# Designing a minibinder against the Enterobacterales tail assembly chaperone gp38

Target sequence: MKFVNAKIYRPNERKFGEDAIYFISADGEDWYDSYGKFSQQYKLCIEPDSGVVRSVSEDAGRLYPAGFTVVEVDQLPDGFSIDGNWCYADGHVIKRMPTQEELIAQAERQKQTLLTAAANAIAPLQDAVDIGDATPEEVARLQDWKAFRVAVSRVNTAEVPVLFPNIPENR

Starting binder: KNYYAFDYIGEILKKLLKKLGIKPKFLKFDLNTDSPEEINKFHKIVHEAEEALENGADEEELEKLLKKIEDSGFFYIEEED

Modelled complex:
């Protein structure tokens, strides 16, 4: 069962008096007439557009439904909490998908990790070349790492999802 | 025993306390009643707090509202020392 897009209203017949607060669904159903119809263990207030879970109760009557859709589930995932990281989808609670800003930040952290790894690999190889002691394998590895570093530096992390070049294999 | 958690209500109260410069060590609310009338009183307080924050209530208005919240008996707030 769902109680869709609940909002505050003033019914014609006010069972709890004139000063009480009342809620109506988008379908025109009164909250106090409706919440007894839920049959699953957990009742959830979710944000109508995103499905993010903002409240949970085993007793539907305790929920503050205004501004939400109220749904029900029999199970909550391990690690569930009301922290903005959980969404209702297709009859169950799942992890929230990352935002674009979060994906961009993740891509930027990956880029910096790869640039650091490249710098660390290049430094001793470059030293070997500079002192005239590099083997042919070391020269080839240096070129591979430099090409990798240039390619990584050119990745545009503002356009997610991103593809980074593969880390060079040892020769 | 009934399980419930209201992140939205906790967020409203945290915003109110932040505007008053109060750092809570502990926030708890408890609907220790099955009475629909008492639950409705709790819901009205939530609505008043939500409106006050949306309308940009000043510190004096928020202090009066916090006193009303504390006097309601639905909320427990421990401040950091």

All structures and outcomes here come from computed predictions, not from measurements of binding.

## Trial 1: F6D and Y8K

Together, F6D and Y8K are predicted to leave the binder holding the target much more tightly. In the binder's first strand, F6 lay against target R62 and L63, whereas D6 rests on target S55. In the first helix, K8 keeps the tyrosine's packing against target Y64 and F68, and trades a backbone hydrogen bond with R54 for a bond to the backbone of A66. Lysine may fit because it combines a nonpolar stem with a polar tip, though either substitution could drive the gain. This becomes the current lead.

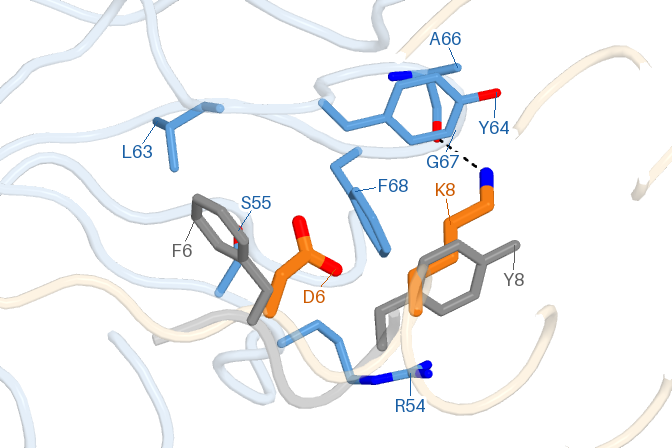
F6D and Y8K near target S55, Y64, A66 and F68, with old side chains gray, new ones orange and target residues blue. Only one of the repeated predictions is pictured each time, with dashes for its possible hydrogen bonds; some don't hold up in repeat predictions, and the text doesn't count them.

## Trial 2: K8M and E50T

For predicted binding, K8M with E50T is very harmful. M8 still lies against target Y64 and F68, but has no amino group to bond to the A66 backbone. In the binder's second helix, T50 gives up a marginal touch on target Y64. Salt bridges from binder E11 and D34 to target R54 and R62 also disappear, so lost polar contacts may explain the drop. The current lead stays.

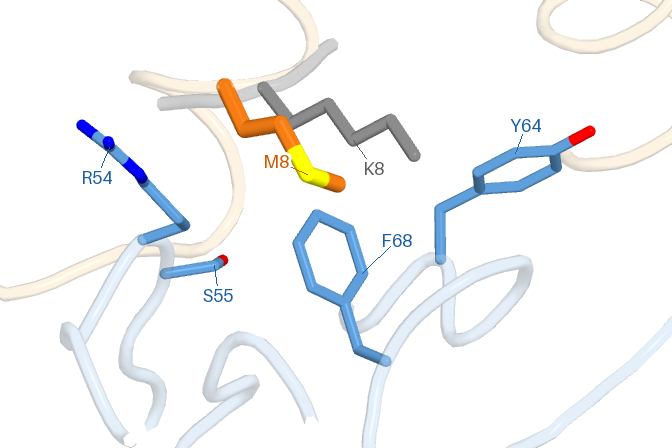
K8M beside target Y64 and F68, with the old binder overlaid on the new pose.

## Trial 3: Y3L and N40S

Y3L with N40S seems to enhance predicted affinity. In the binder's opening loop, L3 lets go of target L76 and F80 but keeps Y42, V56 and the hydrogen bonds with E58. In the second helix, S40 preserves asparagine's hydrogen bonds to target Y32 and the I21 backbone, and packs against F16 and Y32 instead of F16 and A20. Smaller side chains apparently suffice at both sites. Both substitutions are carried forward.

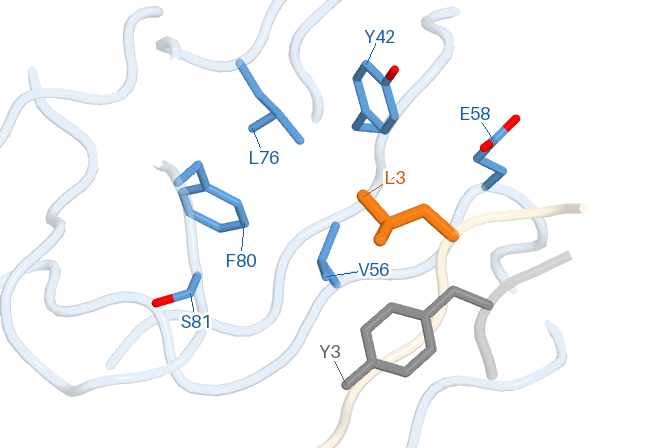
Y3L among target Y42, V56, E58, L76 and F80.

## Trial 4: S40H and H43M

In the S40H and H43M variant, modelled recognition of the target is far poorer. H40 bonds to target I21 through its backbone but loses serine's hydrogen bond to Y32. One helical turn along, M43 touches target Y64 as histidine did. The distant binder L3 also loses its Y42 packing and backbone pairing with E58 on the target, suggesting that the whole binder sits differently. Neither substitution is kept.

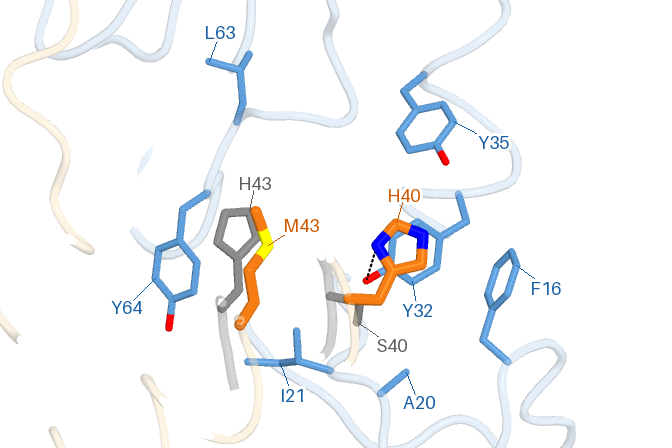
S40H and H43M near target F16, I21, Y32 and Y64.

## Trial 5: I39L and H47R

I39L and H47R are expected to leave the binder binding less tightly. Both lie in its second helix. L39 leaves target R62 for Y32, Y35 and G61, while R47 retains histidine's contacts with target I8 and I21. Binder L3 again loses target Y42 and its backbone pairing with E58, so the new helix packing may come at the opening loop's expense. The current lead is unchanged.

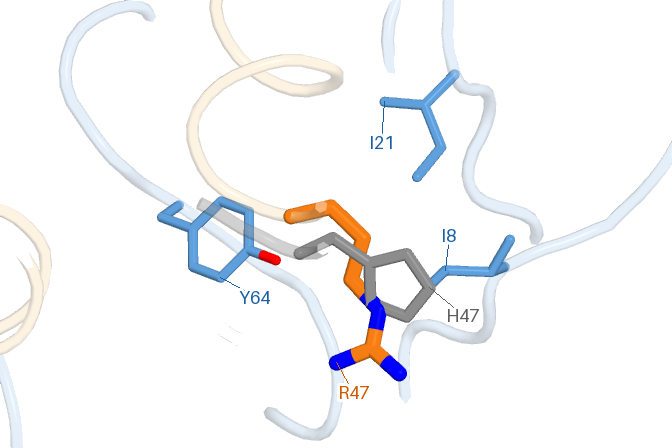
H47R with target I8, I21 and Y64.

## Trial 6: S40A and H43M

For computed binding, S40A with H43M is harmful. A40 still fits against target F16 and Y32, but lacks the hydroxyl needed to bond to Y32. M43 keeps the contact with target Y64. The drop is smaller than in trial 4, which differs only at position 40, suggesting that alanine is easier to accommodate there than bulky histidine. The cost of H43M alone remains unknown, and the pair is discarded.

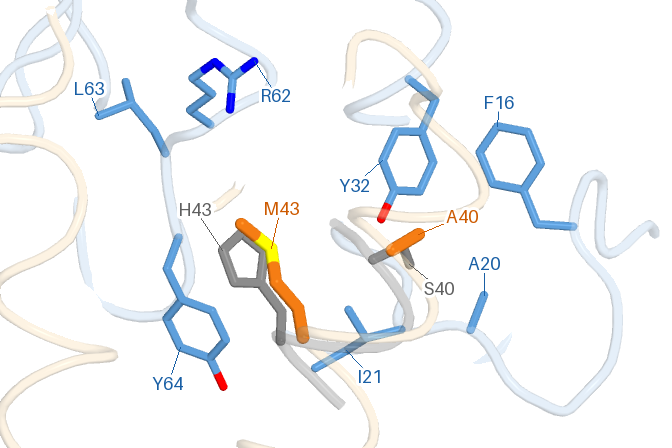
S40A and H43M beside target F16, Y32 and Y64.

## Trial 7: Y4I and L31Q

Y4I with L31Q appears to diminish predicted affinity. Binder positions 4, in the first strand, and 31, in a loop, both still touch target R62, and Q31 keeps the backbone hydrogen bond to it. Elsewhere, binder A5 loses target I82, and binder D30 its salt bridge to R62. These modest changes do not clearly explain the result. The current lead stands.

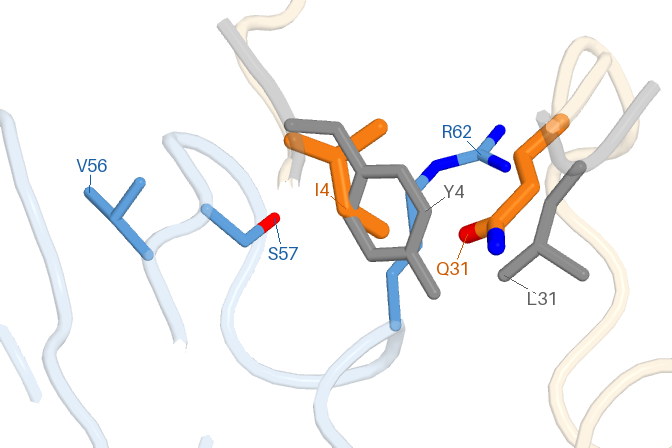
Y4I and L31Q around target V56, S57 and R62.

## Trial 8: L3I and K44L

In the L3I and K44L variant, predicted recognition is essentially intact. I3 reproduces leucine's contacts with target Y42, V56 and E58. In the second helix, L44 covers target D19, A20 and I21 as lysine did, which suggests that packing matters more there than charge. Neither is adopted.

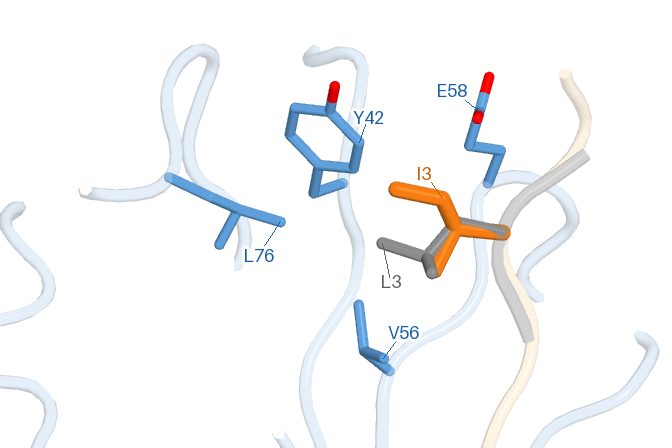
L3I against target Y42, V56 and E58.

## Trial 9: L3M and H43Q

L3M and H43Q are predicted to leave the binder attached much less tightly. M3 has no stable contact, forfeiting leucine's packing and its hydrogen bonds with target E58. Q43 exchanges packing against target Y64 for a hydrogen bond to the L63 backbone. Binder Y4, A5 and D6 lose packing too, so a loosened opening loop and strand are a plausible cause. Both substitutions are dropped.

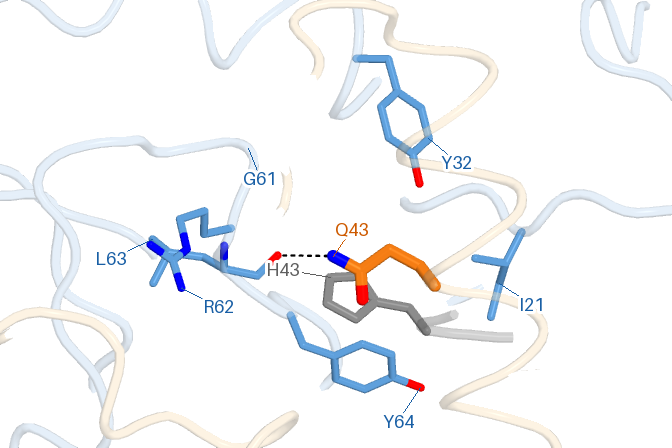
H43Q near target R62, L63 and Y64.

## Trial 10: S40N and H43A

For modelled binding, S40N with H43A is severely harmful. No reliable bound arrangement emerges, so new contacts cannot be read. Earlier designs accommodated N40, which casts suspicion on removing the ring that lay against target Y64, although H43A is not tested alone. The current lead remains.

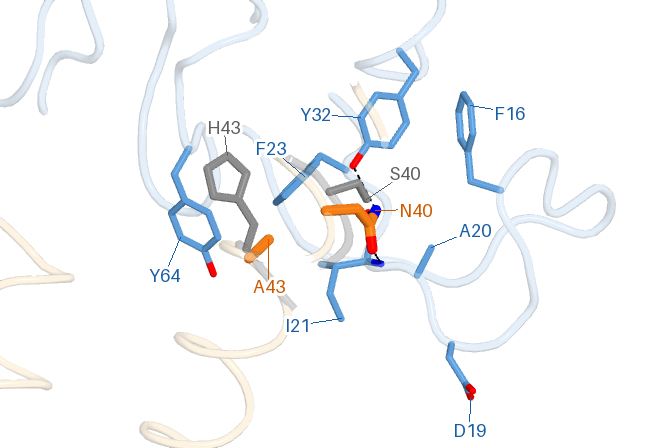
S40N and H43A with target F16, I21, Y32 and Y64.

## Trial 11: K8R and I39Y

K8R with I39Y seems to leave predicted affinity intact. R8 keeps lysine's packing against target Y64 and F68 and bonds to the backbones of Y64 and A66. Y39 stays against target R62 and adds a hydrogen bond, but binder D30 and L31 lose their polar links to that arginine. Gains and losses may cancel, and the pair is not kept.

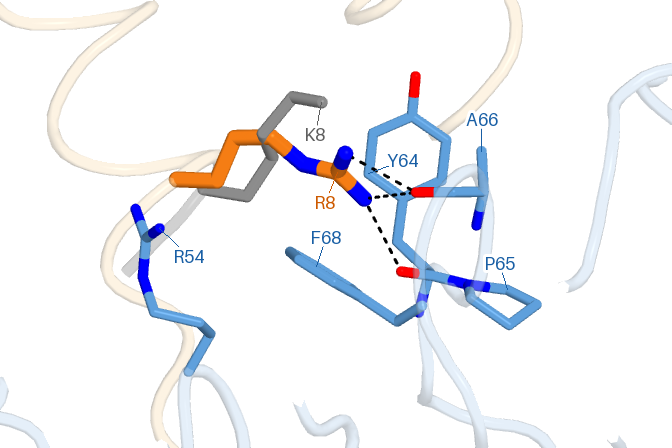
K8R beside target Y64, A66 and F68.

## Trial 12: I9L and H43F

In the I9L and H43F variant, computed recognition of the target is better. L9, in the first helix, touches target Y64 just as isoleucine did. Where H43 packed only against Y64, F43 spreads across target R62, L63 and Y64. A larger, nonpolar ring plausibly covers this patch more fully, though I9L may contribute. Both join the current lead.

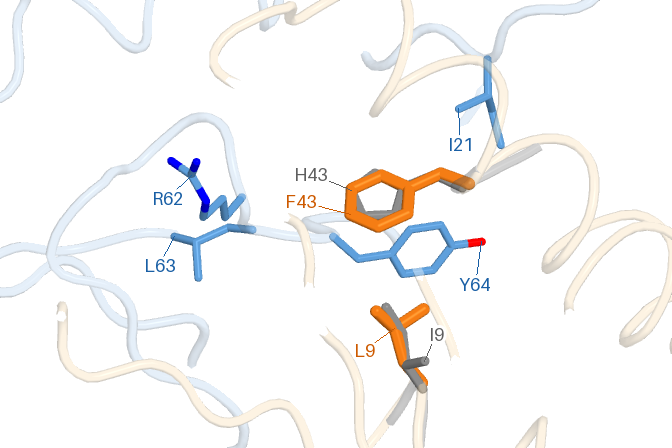
I9L and H43F around target R62, L63 and Y64.

## Trial 13: N2G and F26Y

N2G and F26Y are expected to leave the binder binding about as tightly. Without a side chain, G2 in the opening loop only grazes target E58, while binder K1 comes against the similarly charged target R62. Position 26, in the second strand, makes no lasting contact with either ring. The current lead is retained.

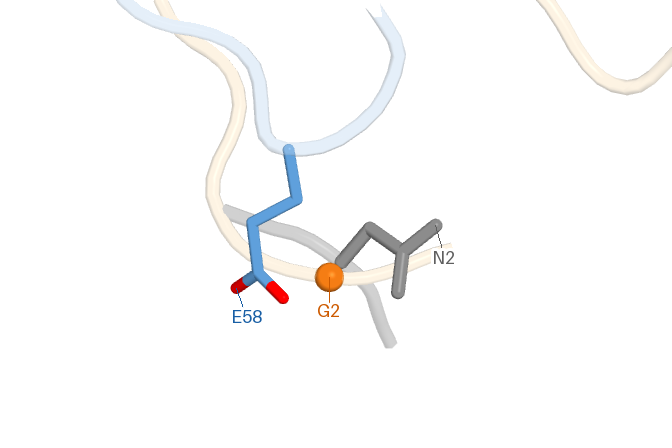
N2G next to target E58.

## Trial 14: L27M and L31F

For predicted binding, L27M with L31F is inconsequential. Position 27, in the second strand, stays off the interface. F31 keeps leucine's packing and hydrogen bond with target R62, and because that bond uses the binder's backbone, it needs no particular side chain. Neither is carried forward.

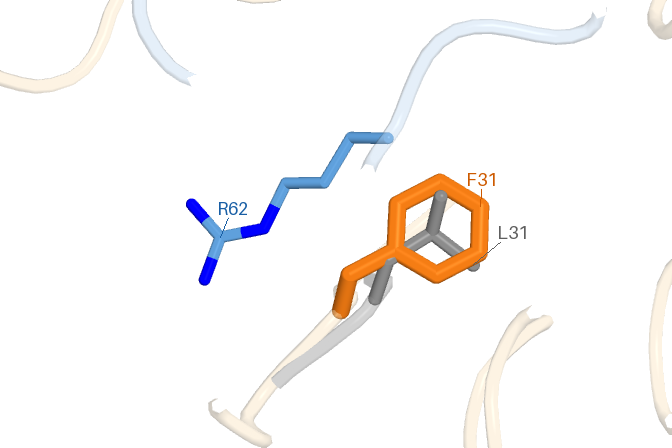
L31F against target R62.

## Trial 15: N2G and D81N

N2G with D81N appears to preserve modelled affinity. G2 again weakens the contact with target E58, and the binder's last residue has no settled contact before or after. The side chain of N2 thus looks dispensable. The current lead stays.

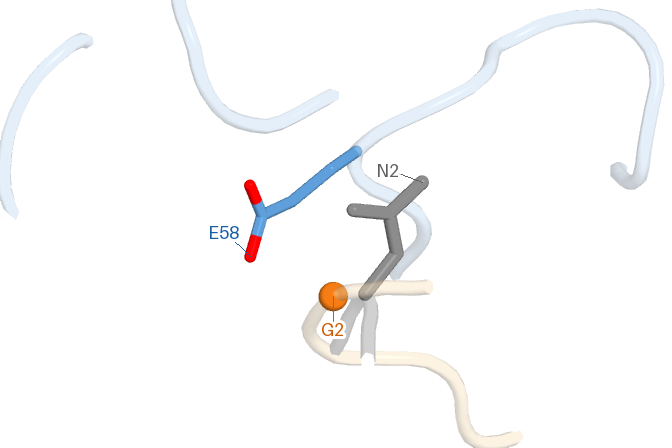
N2G alongside target E58.

## Trial 16: D6S and D7A

In the D6S and D7A variant, predicted recognition is about the same. S6 replaces packing against target S55 with a hydrogen bond. In the first helix, A7 loses the salt bridge to target R54 and contact with I82, yet keeps its backbone pairing with R54. That pairing may matter more than the charge, or S6 may compensate. Neither is adopted.

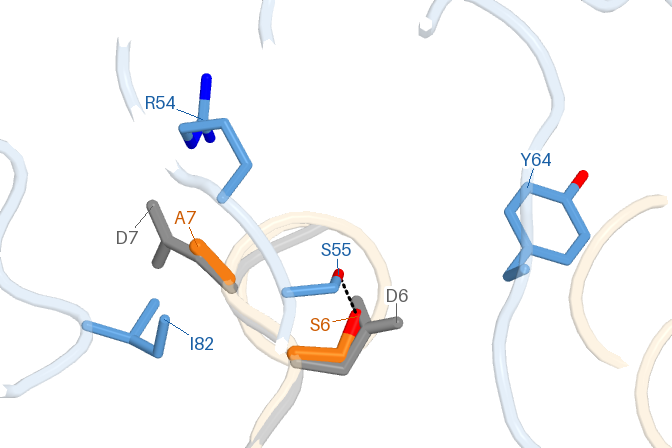
D6S and D7A near target R54, S55 and I82.

## Trial 17: E11T and I39M

E11T and I39M are computed to leave the binder holding on about as tightly. T11, in the first helix, gives up glutamate's salt bridge with target R54. M39 merely brushes target G61 and R62, where isoleucine packed against R62. Neither original contact seems essential, and the current lead is unchanged.

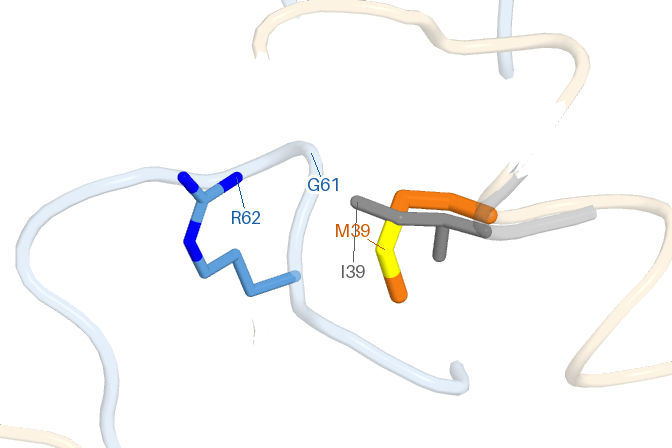
I39M beside target G61 and R62.

## What this target wants from a binder

The best design overall comes from trial 12. It carries Y3L, F6D, Y8K, I9L, N40S and H43F, and is predicted to bind far better than the starting binder.

Final binder: KNLYADDKLGEILKKLLKKLGIKPKFLKFDLNTDSPEEISKFFKIVHEAEEALENGADEEELEKLLKKIEDSGFFYIEEED

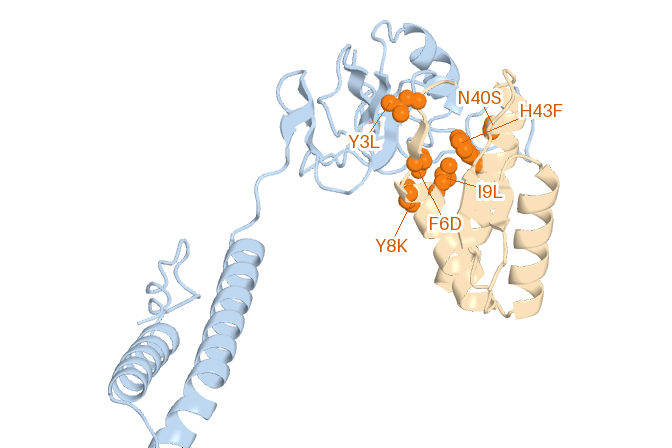
The final complex, with the target pale blue, the binder pale orange and side chains that differ from the start as orange spheres.

The predictions favor a binder whose positions 3, 5 and 7 pair backbone to backbone with target E58, V56 and R54. Leucine or isoleucine suits position 3, and a small polar residue suits position 6. At position 8, they favor lysine or arginine lying along target Y64 and F68, with leucine next to it at 9.

In the binder's second helix, they favor a small hydrogen-bonding serine at 40, facing target I21 and Y32, and phenylalanine at 43, covering target R62 through Y64. Binder Y4 and a nonpolar residue at 31 also flank R62. Binder positions 2, 11 and 44 look more forgiving.

The predictions disfavor histidine at 40 and, less certainly because the substitutions come in pairs, alanine at 40, methionine at 3 or 8, and loss of the ring at 43. They also count against I39L with H47R and Y4I with L31Q. Every variant seen to lose the backbone pairing with target E58 fares worse, even when it gains contacts elsewhere.